# A nanobody at the helix and loop of a CRISPR-associated protein

The surface this nanobody covered was rich in charge. On its target, a CRISPR-associated protein, a glutamate-bearing helix ran into a short loop carrying an arginine and a lysine, with another helix and the start of the chain close by. All structures and binding effects described here were computed, not measured.

Target sequence: MNRMILIFSHILTDIQIQDAKANLGVDEFIYLPKDLQEKWSLIPPDEKDITSITGEIKEWLEEVATRKDYILVQGDYGATYALVNFCRSRGFKAIYSTTSRRAREVKGEDGKIEITRVFEHVRYRDYY

Starting nanobody: QVQLVESGGGLVQAGGSLRLSCAASRSILSKLDIGWYRQAPGKQRELVADISVGGRTAYADSVKGRFTIARDNAKNTAYLQMNSLKPEDTAVYYCNAPDEQNPGDPLWGQGTQVTVSS

Here is the predicted structure of the unmutated complex.
Amino acid sequence: MNRMILIFSHILTDIQIQDAKANLGVDEFIYLPKDLQEKWSLIPPDEKDITSITGEIKEWLEEVATRKDYILVQGDYGATYALVNFCRSRGFKAIYSTTSRRAREVKGEDGKIEITRVFEHVRYRDYY
Amino acid sequence: QVQLVESGGGLVQAGGSLRLSCAASRSILSKLDIGWYRQAPGKQRELVADISVGGRTAYADSVKGRFTIARDNAKNTAYLQMNSLKPEDTAVYYCNAPDEQNPGDPLWGQGTQVTVSS
Repeated sequence: MNRMILIFSHILTDIQIQDAKANLGVDEFIYLPKDLQEKWSLIPPDEKDITSITGEIKEWLEEVATRKDYILVQGDYGATYALVNFCRSRGFKAIYSTTSRRAREVKGEDGKIEITRVFEHVRYRDYY
Repeated sequence: QVQLVESGGGLVQAGGSLRLSCAASRSILSKLDIGWYRQAPGKQRELVADISVGGRTAYADSVKGRFTIARDNAKNTAYLQMNSLKPEDTAVYYCNAPDEQNPGDPLWGQGTQVTVSS
């Protein structure tokens, strides 16, 4: 069975977990350590140079990842680009969760049907 | 161009052991993940074992508990210790490593034959 390592700002939804299990054979999910999760989630928008943050995450990946693992990378565009390039250089399998915008019918308390728009996970896709 | 050379294959009875070696032509293995793959006739090449730069290992489910991957960075060599061998382990075994000059197209050795008789 496989592991999924999460360079990701959120907790996986049930749909994301079930897809990883069913289609990627994943039985273990490994989140960033708390301090790195916070840094990944809060990339300063006014900072020109984020290489210290991405460097810490790359060092962590070198300690915990193998080429058998899937690595979910989603977040700040620049940080994601840096981490995906690092994964390529090591032969790691970098992926992302795709979404589609779907209409969802929600029944209100008055019995009326309301249409709302949500983004739902569709699949995991390889980075090229 | 870096070359990877496997050795240590051969014929062995079921239940026996073999140790495969992968030597690099240049001193770069300390900076790269090293893996072993195998291919039986008519089958796709499959991952057997991987060892990261940091020393973390991963194994195919079919070999877990029987095979051990290791590296000796001083000798620029990786090893695959294969214990409790089964006829199903019969294959050509290849080592590989990422190619820094061409990411996404790993370096492969020539392969070494392992044959396990029942």

Residues are numbered sequentially along each chain, not by an antibody scheme. Every round mutated the current lead, the best nanobody so far, and was compared with it.

## CDR2 and the end of the helix

The first round paired Arg56→Ile + Gly104→Ser. Arg56 lay against the target's Val64 and Thr66 and hydrogen-bonded to the Val64 backbone, but sat near the like charge of target Arg3. Gly104, in CDR3, only grazed target Arg88. Predicted binding was essentially unchanged, so the starting design remained the current lead. Ile56 kept just the Thr66 contact, and Ser104 found no steady partner. Relief from repulsion may have offset the lost hydrogen bond.

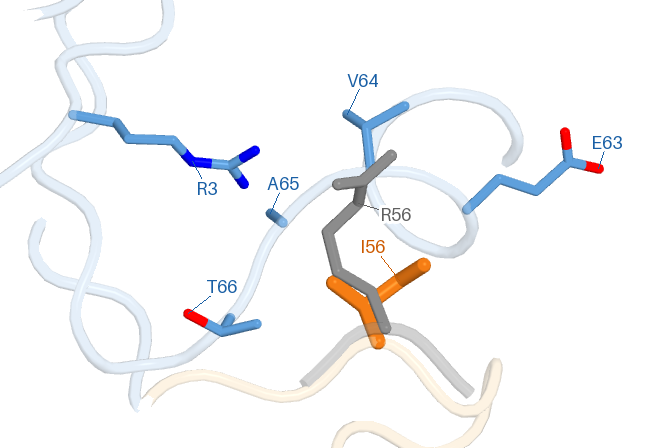
Arg56→Ile near target Arg3, Val64 and Thr66, with the old side chain gray, the new one orange and target residues blue. In every panel, a dashed line is a polar contact in that particular model; the text counts only contacts that most of the models share.

Gly54→Arg + Arg56→Phe changed the same arginine, along with a glycine that brushed the target's Glu62. This was a poorer predicted binder, and it could not be placed reliably on the target. Two bulky replacements may have crowded CDR2, though neither could be blamed individually.

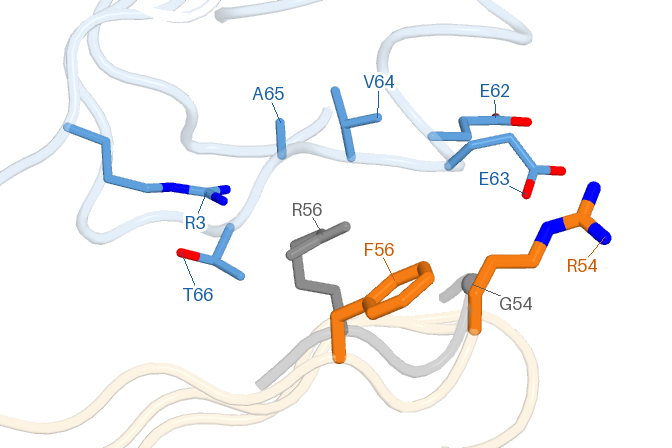
Gly54→Arg + Arg56→Phe beside target Arg3 and the stretch from Glu62 to Thr66.

## Around the target's Arg67

Asp50→Thr replaced a CDR2 residue that lay against target Arg67, formed a salt bridge with it and hydrogen-bonded to its backbone. The result was a poorer predicted binder with no dependable binding position. Threonine is uncharged, so losing the salt bridge was a likely cause.

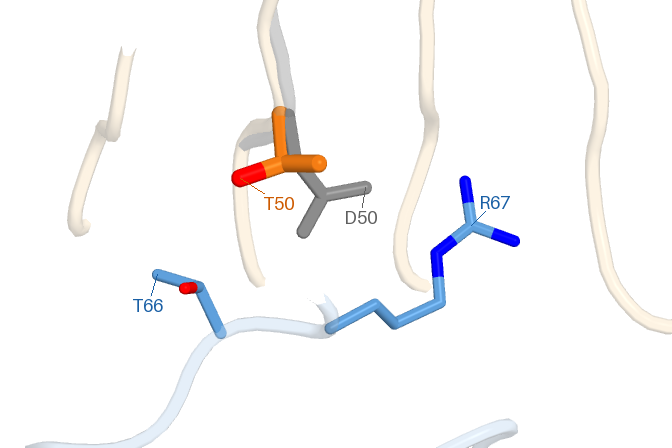
Asp50→Thr by target Thr66 and Arg67, with the variant overlaid on the earlier design's pose.

Asn96→Gln lengthened a CDR3 side chain that hydrogen-bonded to the same arginine. It too made a poorer predicted binder, with an uncertain pose. Both residues carry an amide, which suggested that the group's exact reach mattered.

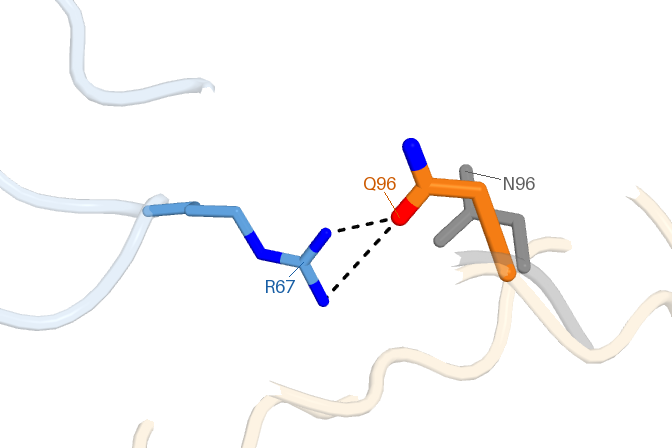
Asn96→Gln next to target Arg67.

## The acidic helix and its flanks

Val53→Arg altered a CDR2 position with no steady hold on the target. The variant was a better predicted binder and became the current lead. Arg53 formed salt bridges with the target's Glu59, Glu62 and Glu63, plus backbone hydrogen bonds to Glu59 and Glu62. A long, positive side chain probably suited this row of negative charges. Elsewhere, the nanobody's Asp33 paired with target Arg67, and its Ser52 bonded to the backbone of target Glu63.

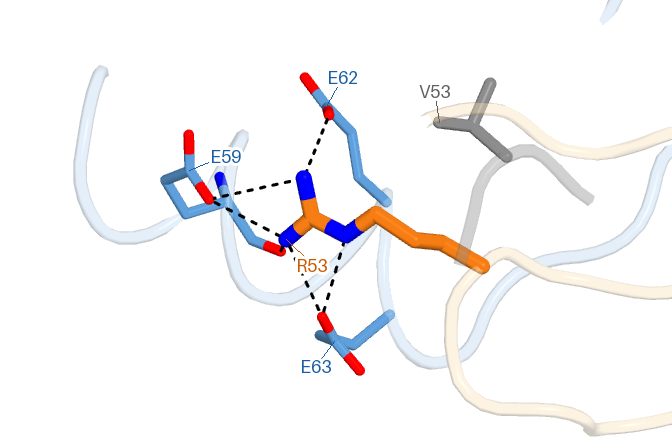
Val53→Arg facing target Glu59, Glu62 and Glu63.

Next came Leu32→Tyr, at a CDR1 residue that also lacked a steady contact. A better predicted binder emerged and took over as the current lead. Tyr32 rested against target Arg90, plausibly because an aromatic ring offers arginine a broad, flat surface. The nanobody's Tyr59 and Gly104 gained backbone hydrogen bonds to target Lys68 and Ser89, respectively, although its Arg53 and Arg56 lost salt bridges to target Glu62 and Glu28.

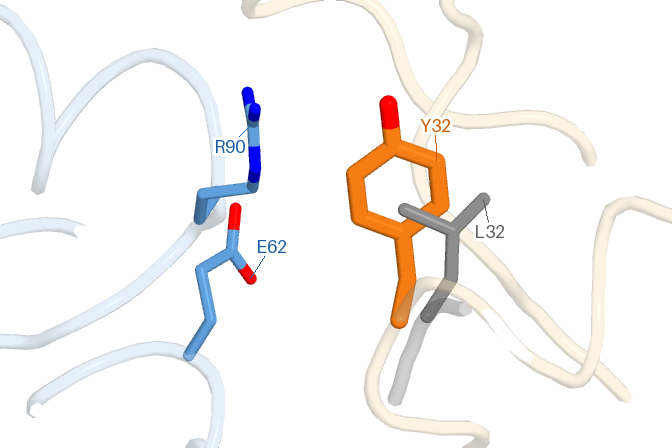
Leu32→Tyr near target Glu62 and Arg90.

Arg56→His revisited the arginine that touched target Val64 and sat close to target Arg3. This made a better predicted binder and was carried forward, despite the loss of some backbone hydrogen bonds elsewhere. His56 lay against Arg3 and hydrogen-bonded to it. Isoleucine had also removed the positive charge, without a gain in its paired test, so the benefit may have come from turning a repulsive neighbor into a bonding partner.

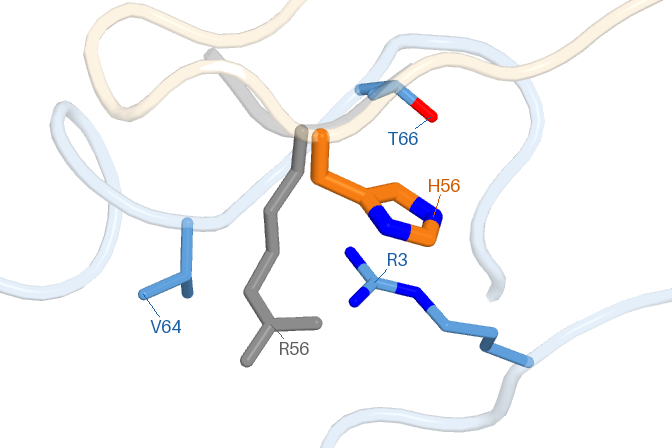
Arg56→His among target Arg3, Val64 and Thr66.

Arg53→Val + His56→Arg restored both starting residues, replacing the arginine that bridged to target Glu59 and Glu63 and the histidine bonded to target Arg3. The combination was a far poorer predicted binder. Val53 merely rested on the target's Glu62, Arg56 again stood near Arg3's positive charge, and the nanobody's grip on target Arg67 loosened. This agreed with the earlier single mutations.

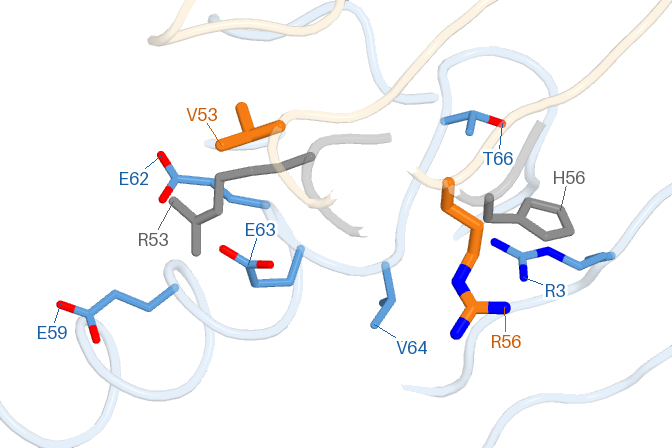
Arg53→Val + His56→Arg near target Arg3, Glu59, Glu62 and Glu63.

## CDR1 and CDR3

Gln101→Asp changed a CDR3 residue with no lasting target contact. The variant was neither a better nor a poorer predicted binder, and the current lead stayed. Asp101 found no partner either, presumably leaving its charge in solvent.

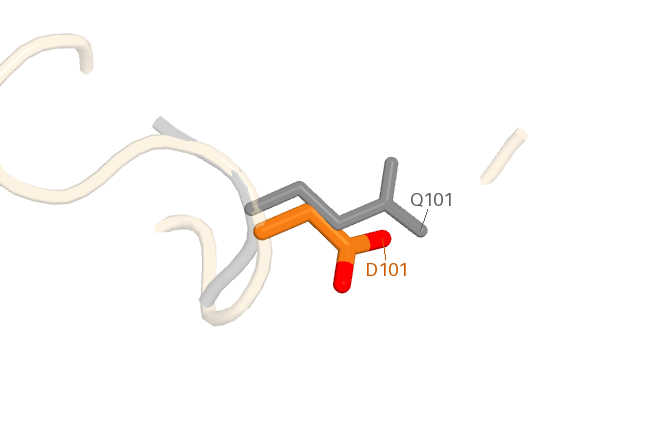
Gln101→Asp, with no target residue close enough to be drawn.

In Ser30→Arg + Asp33→Gly, both in CDR1, the serine had no steady contact, while the aspartate held a salt bridge to target Arg67. The pair gave a better predicted binder and became the current lead. Arg30 engaged nothing consistently and Gly33 only skimmed target Arg90, so their own contacts did not explain the gain. However, the nanobody's framework Tyr37 now met target Arg67, and backbone hydrogen bonds from its Arg53 and Tyr59 returned. The interface may have settled more closely, but neither mutation was tested alone.

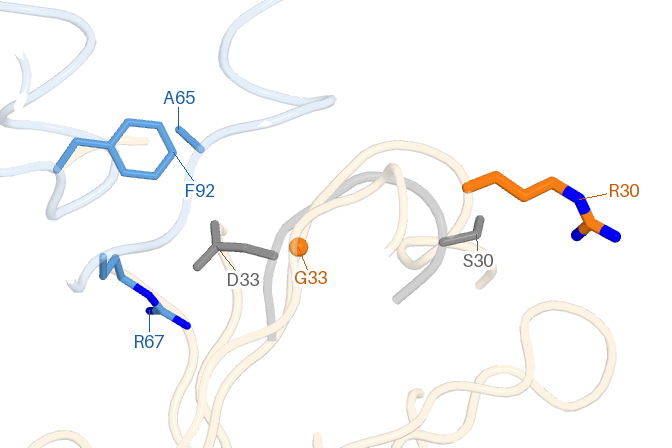
Ser30→Arg + Asp33→Gly, with target Ala65, Arg67 and Phe92.

Pro98→Leu swapped a CDR3 proline that rested on target Arg90. It produced a much poorer predicted binder. Leu98 still touched Arg90, so the contacts offered no explanation; proline's ring may have been holding the loop in shape.

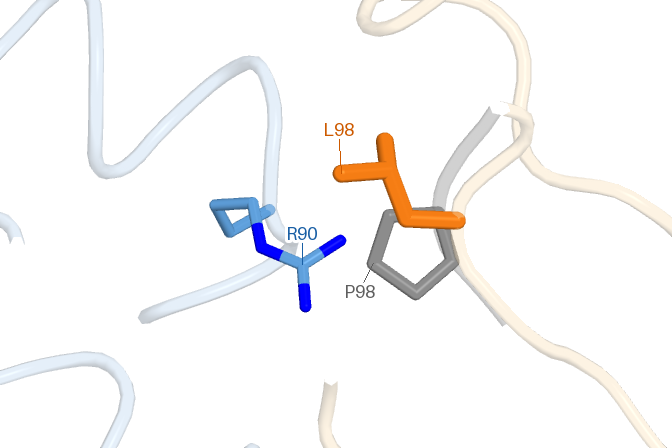
Pro98→Leu against target Arg90.

## Backbone contacts and loop shape

Tyr59→Gln concerned a CDR2 residue whose backbone hydrogen-bonded to target Lys68. Predicted binding hardly moved, and the mutation was not kept. Gln59 made the same bond, as expected for a contact that does not use the side chain.

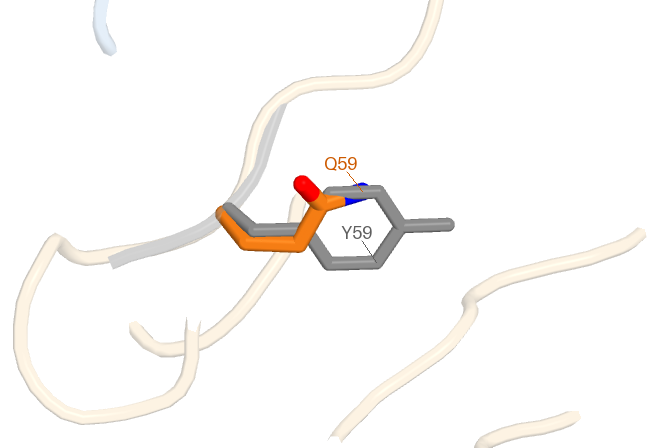
Tyr59→Gln, with no target residue within drawing range.

Gly54→Pro replaced a glycine joined to target Glu63 by a backbone-to-backbone hydrogen bond. This was a far poorer predicted binder. Pro54 touched Glu63 without that bond, and the nanobody's Tyr37 and Leu47 lost contact with target Arg67. Proline has no backbone NH to donate and restricts a turn. Together with the earlier variant containing Arg54, this suggested a need for glycine's small size and flexibility.

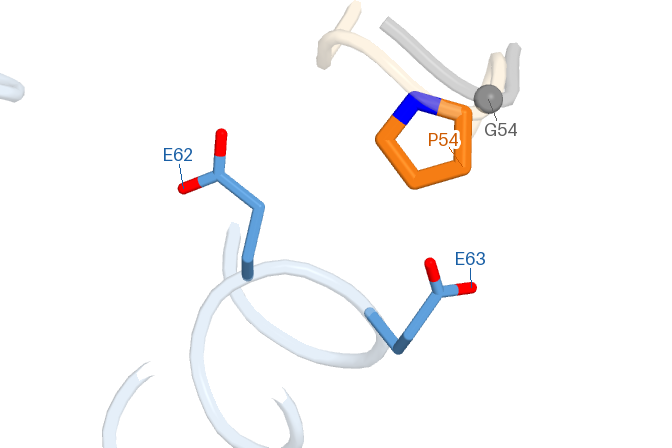
Gly54→Pro by target Glu62 and Glu63, with the old nanobody overlaid on the new pose.

Pro98→Asp put a negative charge where the proline met target Arg90. The outcome was a much poorer predicted binder. Asp98 did form a salt bridge with Arg90, while the nanobody's Tyr37 lost its contact with target Arg67. With leucine and aspartate both faring badly, proline's rigidity seemed more valuable than added grease or charge.

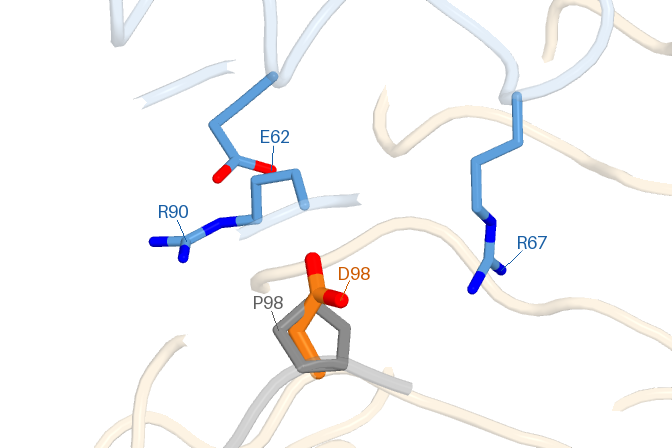
Pro98→Asp near target Glu62, Arg67 and Arg90.

Gly55→Arg + Pro98→Leu changed a CDR2 glycine that grazed target Glu63, along with the proline on target Arg90. Again the variant was a far poorer predicted binder. Arg55 found no steady partner, Leu98 still touched Arg90, and the nanobody's His56 no longer lay against target Arg3. Leu98 had been costly alone, so the effect of Arg55 remained unclear.

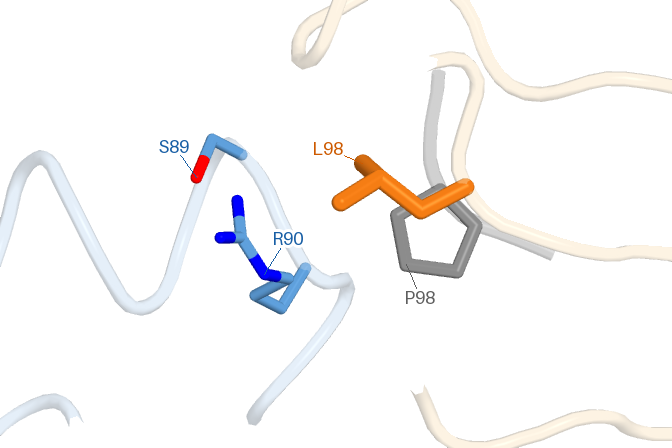
Pro98→Leu beside target Ser89 and Arg90.

## What this surface wants

The best design carried Ser30→Arg + Leu32→Tyr + Asp33→Gly + Val53→Arg + Arg56→His. It was a far better predicted binder than the starting nanobody, with a confidently modelled interface.

Final nanobody: QVQLVESGGGLVQAGGSLRLSCAASRSILRKYGIGWYRQAPGKQRELVADISRGGHTAYADSVKGRFTIARDNAKNTAYLQMNSLKPEDTAVYYCNAPDEQNPGDPLWGQGTQVTVSS

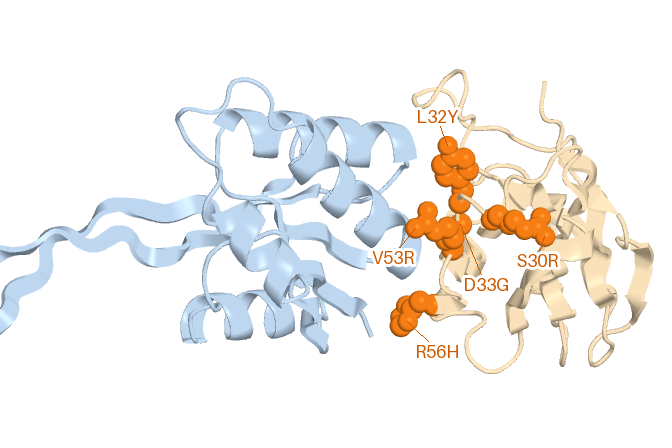
The final complex, with the target pale blue, the nanobody pale orange and side chains that differ from the start as orange spheres.

The predictions favored surrounding the target's Arg67 with an acid at nanobody position 50 and a short amide at 96, supported by framework Tyr37 and Leu47. They favored arginine at nanobody position 53 for the target's acidic helix, histidine at 56 for target Arg3, and tyrosine at 32 for target Arg90. The nanobody's Arg30 and Gly33 were supported only as a pair, while positions 59 and 101 tolerated the replacements tried.

The same predictions argued against placing a positive charge beside target Arg3, or giving up the nanobody's Gly54 or Pro98, which probably shape its loops. They favored matching the target's charges while preserving those shapes, since even a new salt bridge did not make up for losing the proline.